# Mutating a minibinder against an archaeal carrier domain-containing protein

The target, a carrier domain-containing protein from Archaea (possibly one domain of it): MNFSDMGSVEREIKQTIADCLKVELSSLKDENTFYSLGIESLTFIEIALCLDDKYSFGDEDIRALRTEAVLDRKQLFEYLTVGKFVDYITSKYGREVLAHT

The starting binder, an 85-residue minibinder: SVSVREVLRIAKALFPPEDYRELRRLAEGDDEEERLRRIVERLGELFNERTARYRERHGRPSPEEVLRLLRRYFAFYQGLAALVQ

Predicted complex (target, then binder):
């Protein structure tokens, strides 16, 4: 029986975020910015770690780090919403995420 | 593998300026392997000093585990930053 796998994955990613922030899942809306949720660099690392613990993303070559990011962290987190983050994770790491659902 | 330059770039992006300056100082010298070992070890110590909440959840990661984490975070950051462009 296959109910919506992407809906289930979206819910699990949101639940992971909620767990890391110690908030209820129902308090997370797609339009919430990471900034409005109080997410900063260290909190973002914790969310990334929680997702990696759950989905076992492979190591990545840091060759892309040769290009210095222009956007500062505050600007990123003011733009980045829960919905955009979920979309990024599923689009970039969809194979790994689906394999664990 | 990772280079001294790559470790310092990660440190500059993710840590307070005083930590970055300390790591930059520790990276001085001629022997690339020794420079890398020193800054990776110190980066691990700084992470563990700054993230007591992480240590409470996951235990104390080794310097290599810290570097792996920070590479993932920086890669995520770079990919997410591209969404704003």
């Amino acid at each position: 029986m296959n109910f919506s796998d992407m809906g289930s994955v979206e819910r699990e990613i949101k639940q992971t975020i909620a767990d890391c922030l110690k908030v209820e899942l129902s308090s997370l809306k797609d339009e919430n910015t990471f900034y409005s949720l109080g997410i900063e660099s260290l909190t973002f690392i914790e969310i990334a770690l929680c997702l990696d613990d759950k989905y076992s993303f492979g190591d990545e070559d840091i060759r892309a780090l040769r290009t210095e990011a222009v956007l500062d962290r505050k600007q990123l987190f003011e733009y980045l919403t829960v919905g955009k983050f979920v979309d990024y994770i599923t689009s970039k790491y969809g194979r790994e995420v689906l394999a664990h659902t | 593998s990772v280079s001294v330059r790559e470790v310092l770039r990660i440190a500059k992006a993710l840590f307070p300026p005083e930590d970055y300056r300390e790591l930059r100082r520790l990276a001085e010298g001629d022997d690339e392997e020794e420079r890398l070992r020193r800054i990776v070890e110190r980066l691990g110590e700084l992470f563990n000093e700054r993230t007591a909440r992480y240590r409470e959840r996951h235990g104390r990661p080794s310097p290599e585990e810290v570097l792996r984490l920070l590479r993932r975070y920086f890669a995520f950051y770079q990919g997410l930053a591209a969404l704003v462009q």

The site combines hydrophobic target residues, including Phe44, Leu49, Leu65, Leu76 and Tyr88, with charged ones such as Asp52, Asp59 and Arg73. The binder meets it mainly through helix 5. All structures and binding effects here are computed predictions, not experimental findings. Each step mutates the reference, meaning the best design so far.

## 1. L83F

Binder Leu83, in helix 5, rests against target Tyr88, and its backbone hydrogen-bonds to target Tyr79. What is the expected affinity change for L83F?

None to speak of, so Leu83 stays. Phe83 touches target Lys84, Asp87 and Tyr88, but hydrogen bonds to target Tyr79 and Thr67 disappear. The gains and losses may cancel.

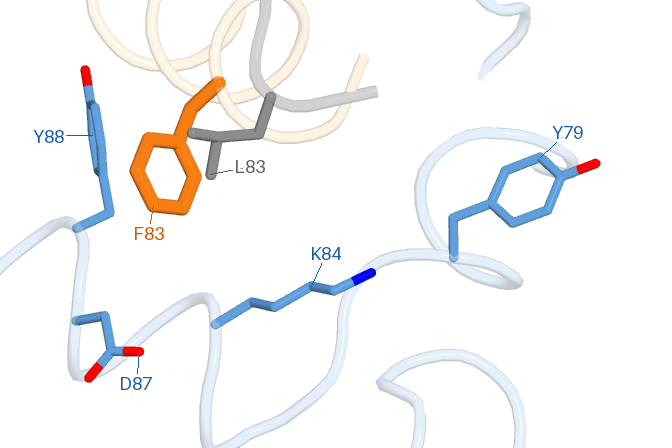
L83F beside target Tyr79, Lys84, Asp87 and Tyr88, with the old side chain gray, the new one orange and target residues blue. Dashes in these pictures mark polar contacts in a single prediction; the discussion ignores those that don't recur across predictions.

## 2. R72Y

Binder Arg72, in helix 5, forms salt bridges with target Asp52 and Asp59. Is R72Y an upgrade?

No, it is a predicted downgrade, and is dropped. The variant cannot be placed reliably on the target. A neutral ring probably makes a poor substitute for a positive charge near these carboxylates.

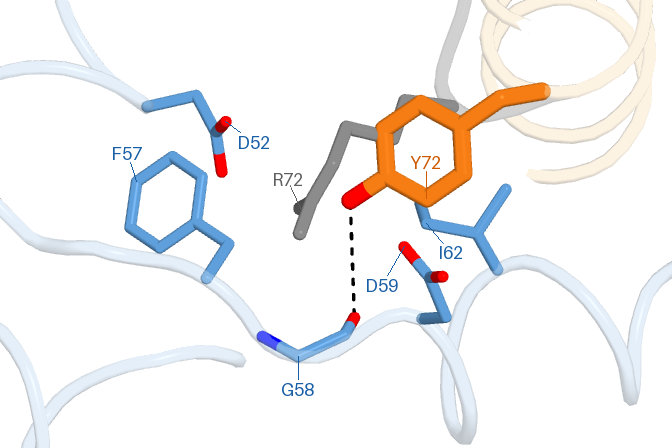
R72Y with target Asp52, Phe57 and Asp59.

## 3. L70K

Binder Leu70, in helix 5, only grazes target Ile45. Could L70K strengthen binding?

No, it is predicted to reduce binding, and Leu70 stays. No dependable bound arrangement emerges. Lysine may bring a charge into surroundings that need a hydrophobic side chain.

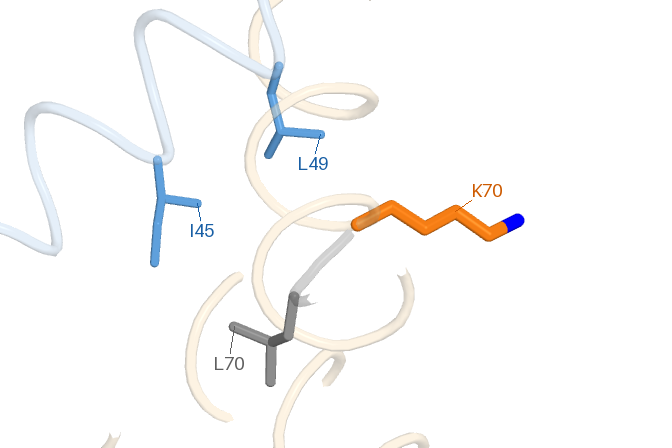
L70K laid onto the earlier design's pose, near target Ile45 and Leu49.

## 4. A81Y

Binder Ala81, in helix 5, sits against target Leu71. Would A81Y be a step backward?

No, the prediction is more like standing still, so Ala81 remains. Tyr81 touches target Leu71, Asp72 and Leu76 and hydrogen-bonds to Gln75. However, binder Gln78 loses its bond to target Thr67 and binder Val84 leaves target Leu71, perhaps offsetting the gain.

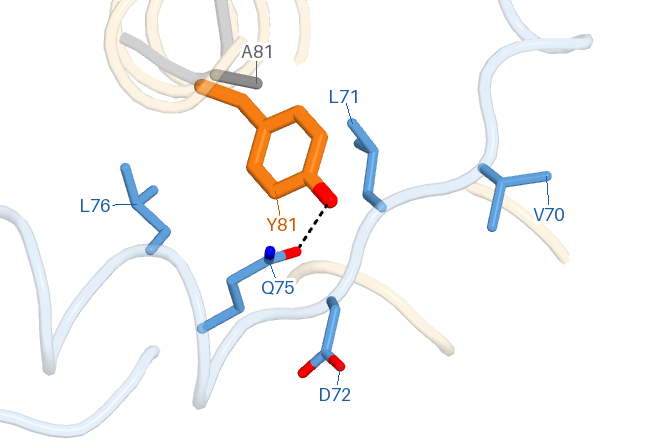
A81Y among target Leu71, Asp72, Gln75 and Leu76.

## 5. R9A

Binder Arg9, in helix 1, hydrogen-bonds to the backbone of target Leu65 and Arg66. Does R9A outperform the reference at binding?

No, they are predicted to perform alike, and the reference stands. Ala9 meets target Thr67, binder Arg5 hydrogen-bonds to that threonine, and binder Gln78 switches from the backbone of target Thr67 to that of Arg66. These contacts may compensate for the missing arginine.

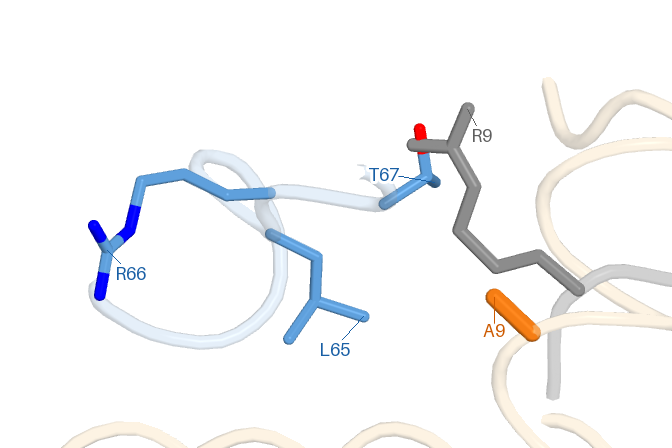
R9A beside target Leu65, Arg66 and Thr67.

## 6. L70W

Binder Leu70 makes only glancing contact with target Ile45. Would you expect L70W to help the binder engage the target?

No, it is expected to hinder engagement, and is discarded. Again the bound arrangement is uncertain. With both lysine and tryptophan faring worse, leucine's moderate size and hydrophobicity may support the packing of helix 5.

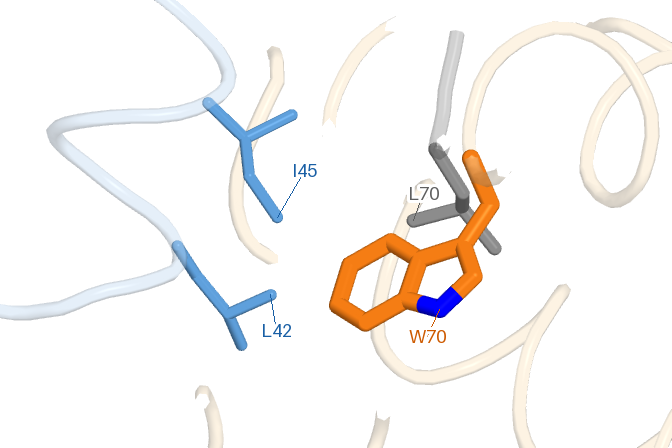
L70W near target Leu42 and Ile45.

## 7. L69N

Binder Leu69, in helix 5, brushes target Leu49. How is affinity expected to change with L69N?

The prediction is a decrease, so Leu69 stays. There is no trustworthy pose to inspect, but asparagine is polar and a poorer helix former than leucine, and either property could matter.

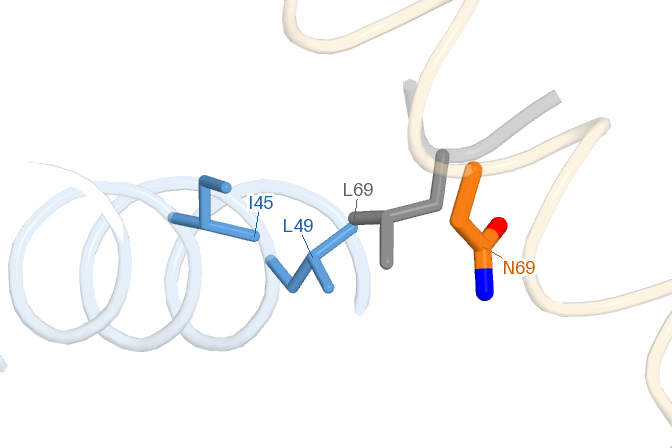
L69N near target Ile45 and Leu49.

## 8. R72K

Binder Arg72 still pairs with target Asp52 and Asp59. Is R72K an upgrade?

Yes, a large predicted upgrade, and it becomes the reference. Lys72 keeps the Asp52 salt bridge and hydrogen-bonds to the backbone of target Phe57. Binder Phe47 and Thr51 reach target Leu49, and binder Tyr77 bonds to the backbone of target Arg73, while binder Leu83 and Val84 release target Tyr79 and Leu71. Keeping the charge on a smaller group may let the binder seat better.

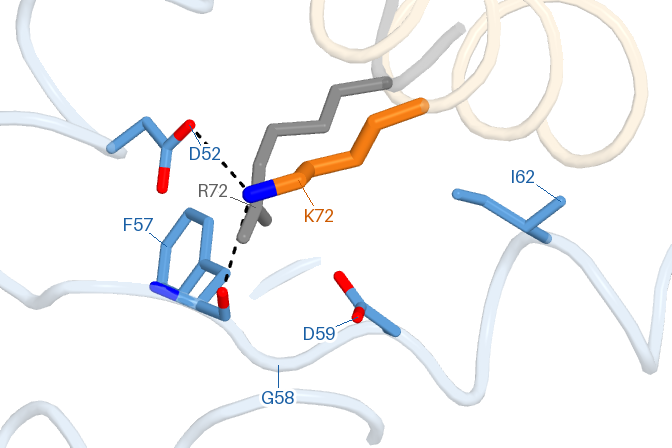
R72K with target Asp52, Phe57 and Asp59.

## 9. Y73F

Binder Tyr73, in helix 5, lies against target Ala48, Leu49 and Asp52, hydrogen-bonding to the last. Could Y73F tighten the binder's hold?

Yes, it is predicted to boost binding, and joins R72K in the reference. Phe73 keeps the same neighbors without the hydrogen bond. Stripping water from the hydroxyl may cost more than that bond repays, especially with binder Lys72 already partnering Asp52.

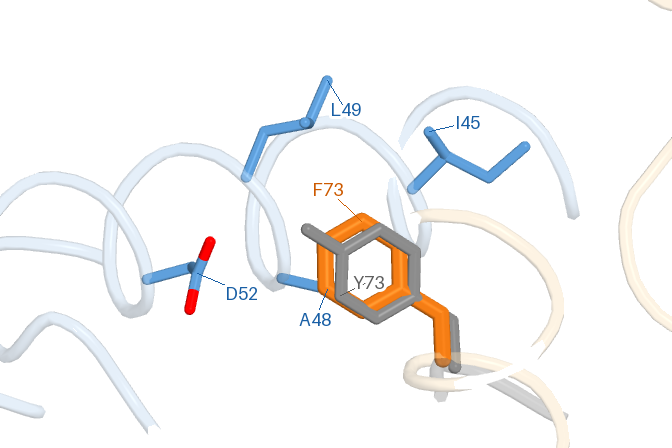
Y73F against target Ala48, Leu49 and Asp52.

## 10. F74M

Binder Phe74, in helix 5, has only marginal contact with target Leu65 in this reference. Would F74M set the binder back?

Yes, predicted binding worsens greatly, and Phe74 stays. Met74 finds no lasting target contact. Despite gains farther along helix 5, binder Leu14, Phe15 and Tyr77 lose interactions with target Phe44, Ile45 and Arg73, respectively. The rigid ring may brace the binding face in a way flexible methionine cannot.

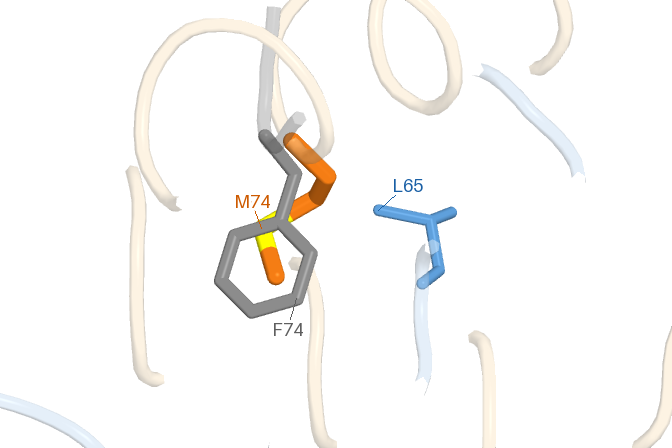
F74M beside target Leu65.

## 11. P16H

Binder Pro16, in the loop after helix 1, rests on target Leu42. Does P16H bind better than the reference?

No, it is predicted to underperform by a wide margin, and is dropped. His16 merely skims target Ser41, and binder Phe15 leaves target Ile45, although contacts appear elsewhere with target Asp53 and Leu65. Proline's constrained backbone probably shapes the loop to fit this hydrophobic patch.

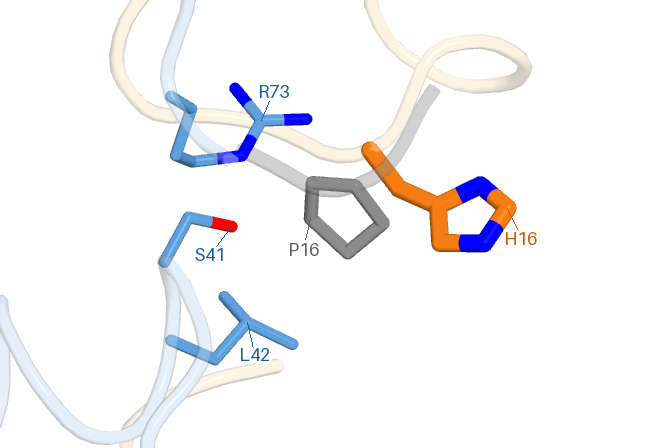
P16H with target Ser41, Leu42 and Arg73.

## 12. Q85R

Gln85, the binder's C-terminal residue, lightly touches target Ala69 and Leu71. Should Q85R help engagement?

No, it is expected to hinder it, so Gln85 remains. Arg85 has no stable target partner, and neighboring contacts reshuffle: binder Val84, for example, trades target Leu76 and Leu80 for Leu71. These mixed changes do not clearly explain the decline.

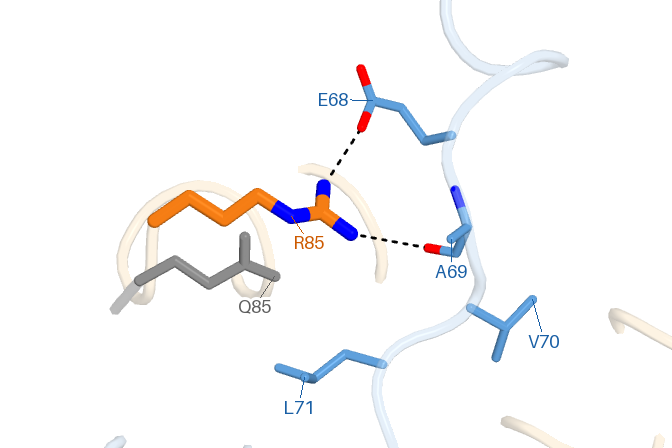
Q85R near target Glu68, Ala69 and Leu71.

## 13. R9A

In the current reference, which carries R72K/Y73F, binder Arg9 has no persistent target contact. What affinity change is expected from R9A here?

A predicted increase, and the mutation is carried forward. Binder Ala9, Arg5 and Glu6 settle against target Thr67, and binder Arg71 reaches target Leu65, though binder Lys72 loses a salt bridge it makes to target Asp59 in the reference. Alanine may let helix 1 approach more closely. Unlike in step 5, Arg9 has no target hydrogen bonds to give up, which could explain the difference.

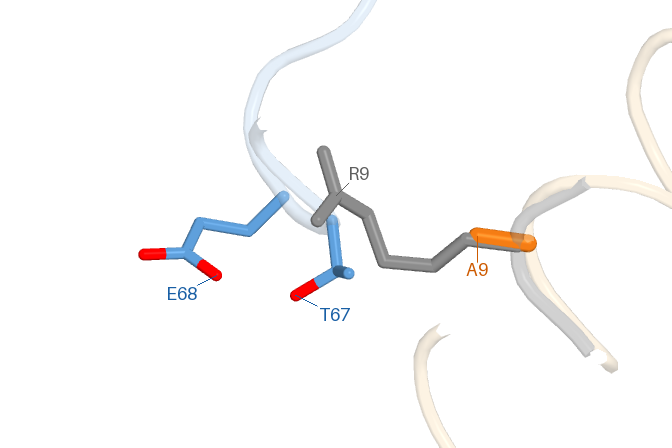
R9A beside target Thr67 and Glu68.

## 14. Y54F

Binder Tyr54, in helix 4, leans on target Leu49. Is Y54F an upgrade?

No, more of a predicted sidegrade, so Tyr54 stays. Phe54 touches target Glu46 instead, and binder Lys72 loses its packing against target Phe57. The hydroxyl seems to make little net difference here.

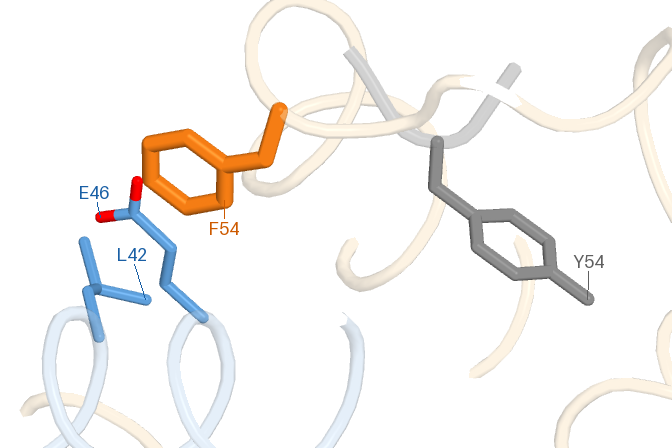
Y54F near target Leu42 and Glu46, with the old binder laid onto the new pose.

## 15. A82D

Binder Ala82, in helix 5, makes no consistent target contact. Could A82D boost binding?

No, modelled binding stays level, and Ala82 is retained. Asp82 forms a salt bridge with target Arg66, but the attraction may only just repay the cost of displacing water and restraining the side chains.

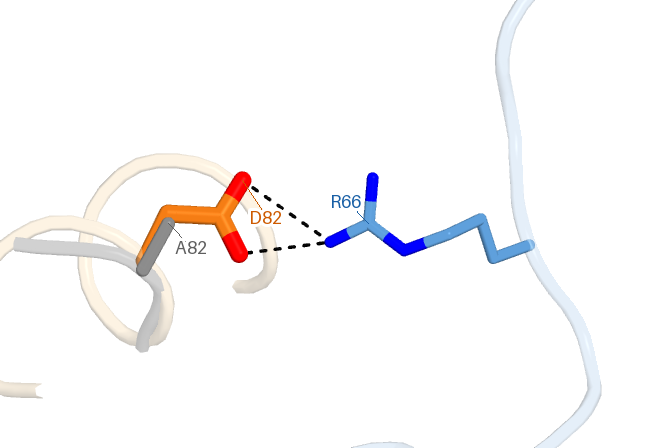
A82D with target Arg66.

## 16. L69M

Binder Leu69 now sits against target Leu49. Would L69M be a step backward?

No, predicted binding hardly moves, and the reference stands. Met69 only grazes Leu49. Unlike asparagine, methionine is hydrophobic and favors helices, which may be enough here.

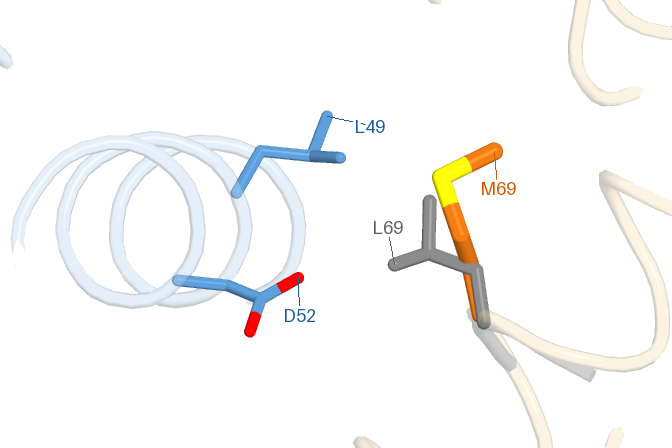
L69M near target Leu49 and Asp52.

## What this target wants from a binder

The best design carries R9A/R72K/Y73F. It is predicted to bind far better than the start, and its interface is modelled with confidence.

Its sequence: SVSVREVLAIAKALFPPEDYRELRRLAEGDDEEERLRRIVERLGELFNERTARYRERHGRPSPEEVLRLLRKFFAFYQGLAALVQ

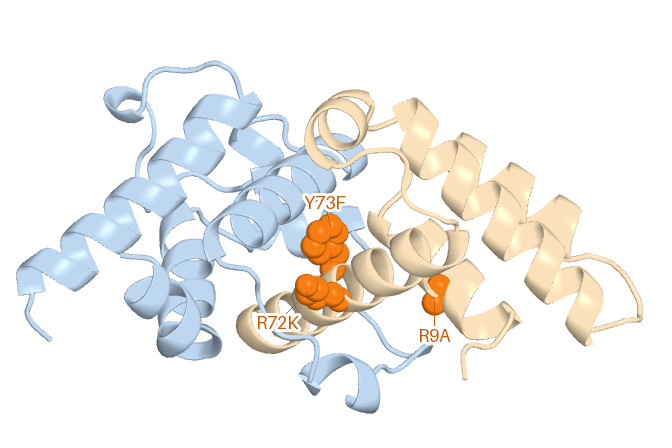
The final complex, with the target pale blue, the binder pale orange and the R9A/R72K/Y73F side chains as orange spheres.

The predictions favor a hydrophobic face on binder helix 5. Phe73 covers target Ala48 and Leu49, Phe76 meets target Phe57, Ile89 and Tyr93, Tyr77 lies against target Val70 and Arg73, and Leu80 sits among target Phe44, Leu76, Phe85 and Tyr88. Beside target Asp52, they favor lysine over arginine at binder position 72, and phenylalanine over tyrosine at 73. With those in place, a small alanine at binder position 9 suits target Thr67.

They also favor keeping binder Pro16, Leu70 and Phe74, whose importance may lie partly in shaping the binder, and leucine or methionine at 69. They disfavor histidine at 16, asparagine at 69, lysine or tryptophan at 70, tyrosine at 72, methionine at 74 and arginine at 85. Adding a ring at 81 or 83, or a salt bridge at 82, creates new contacts without a predicted gain in the designs tried.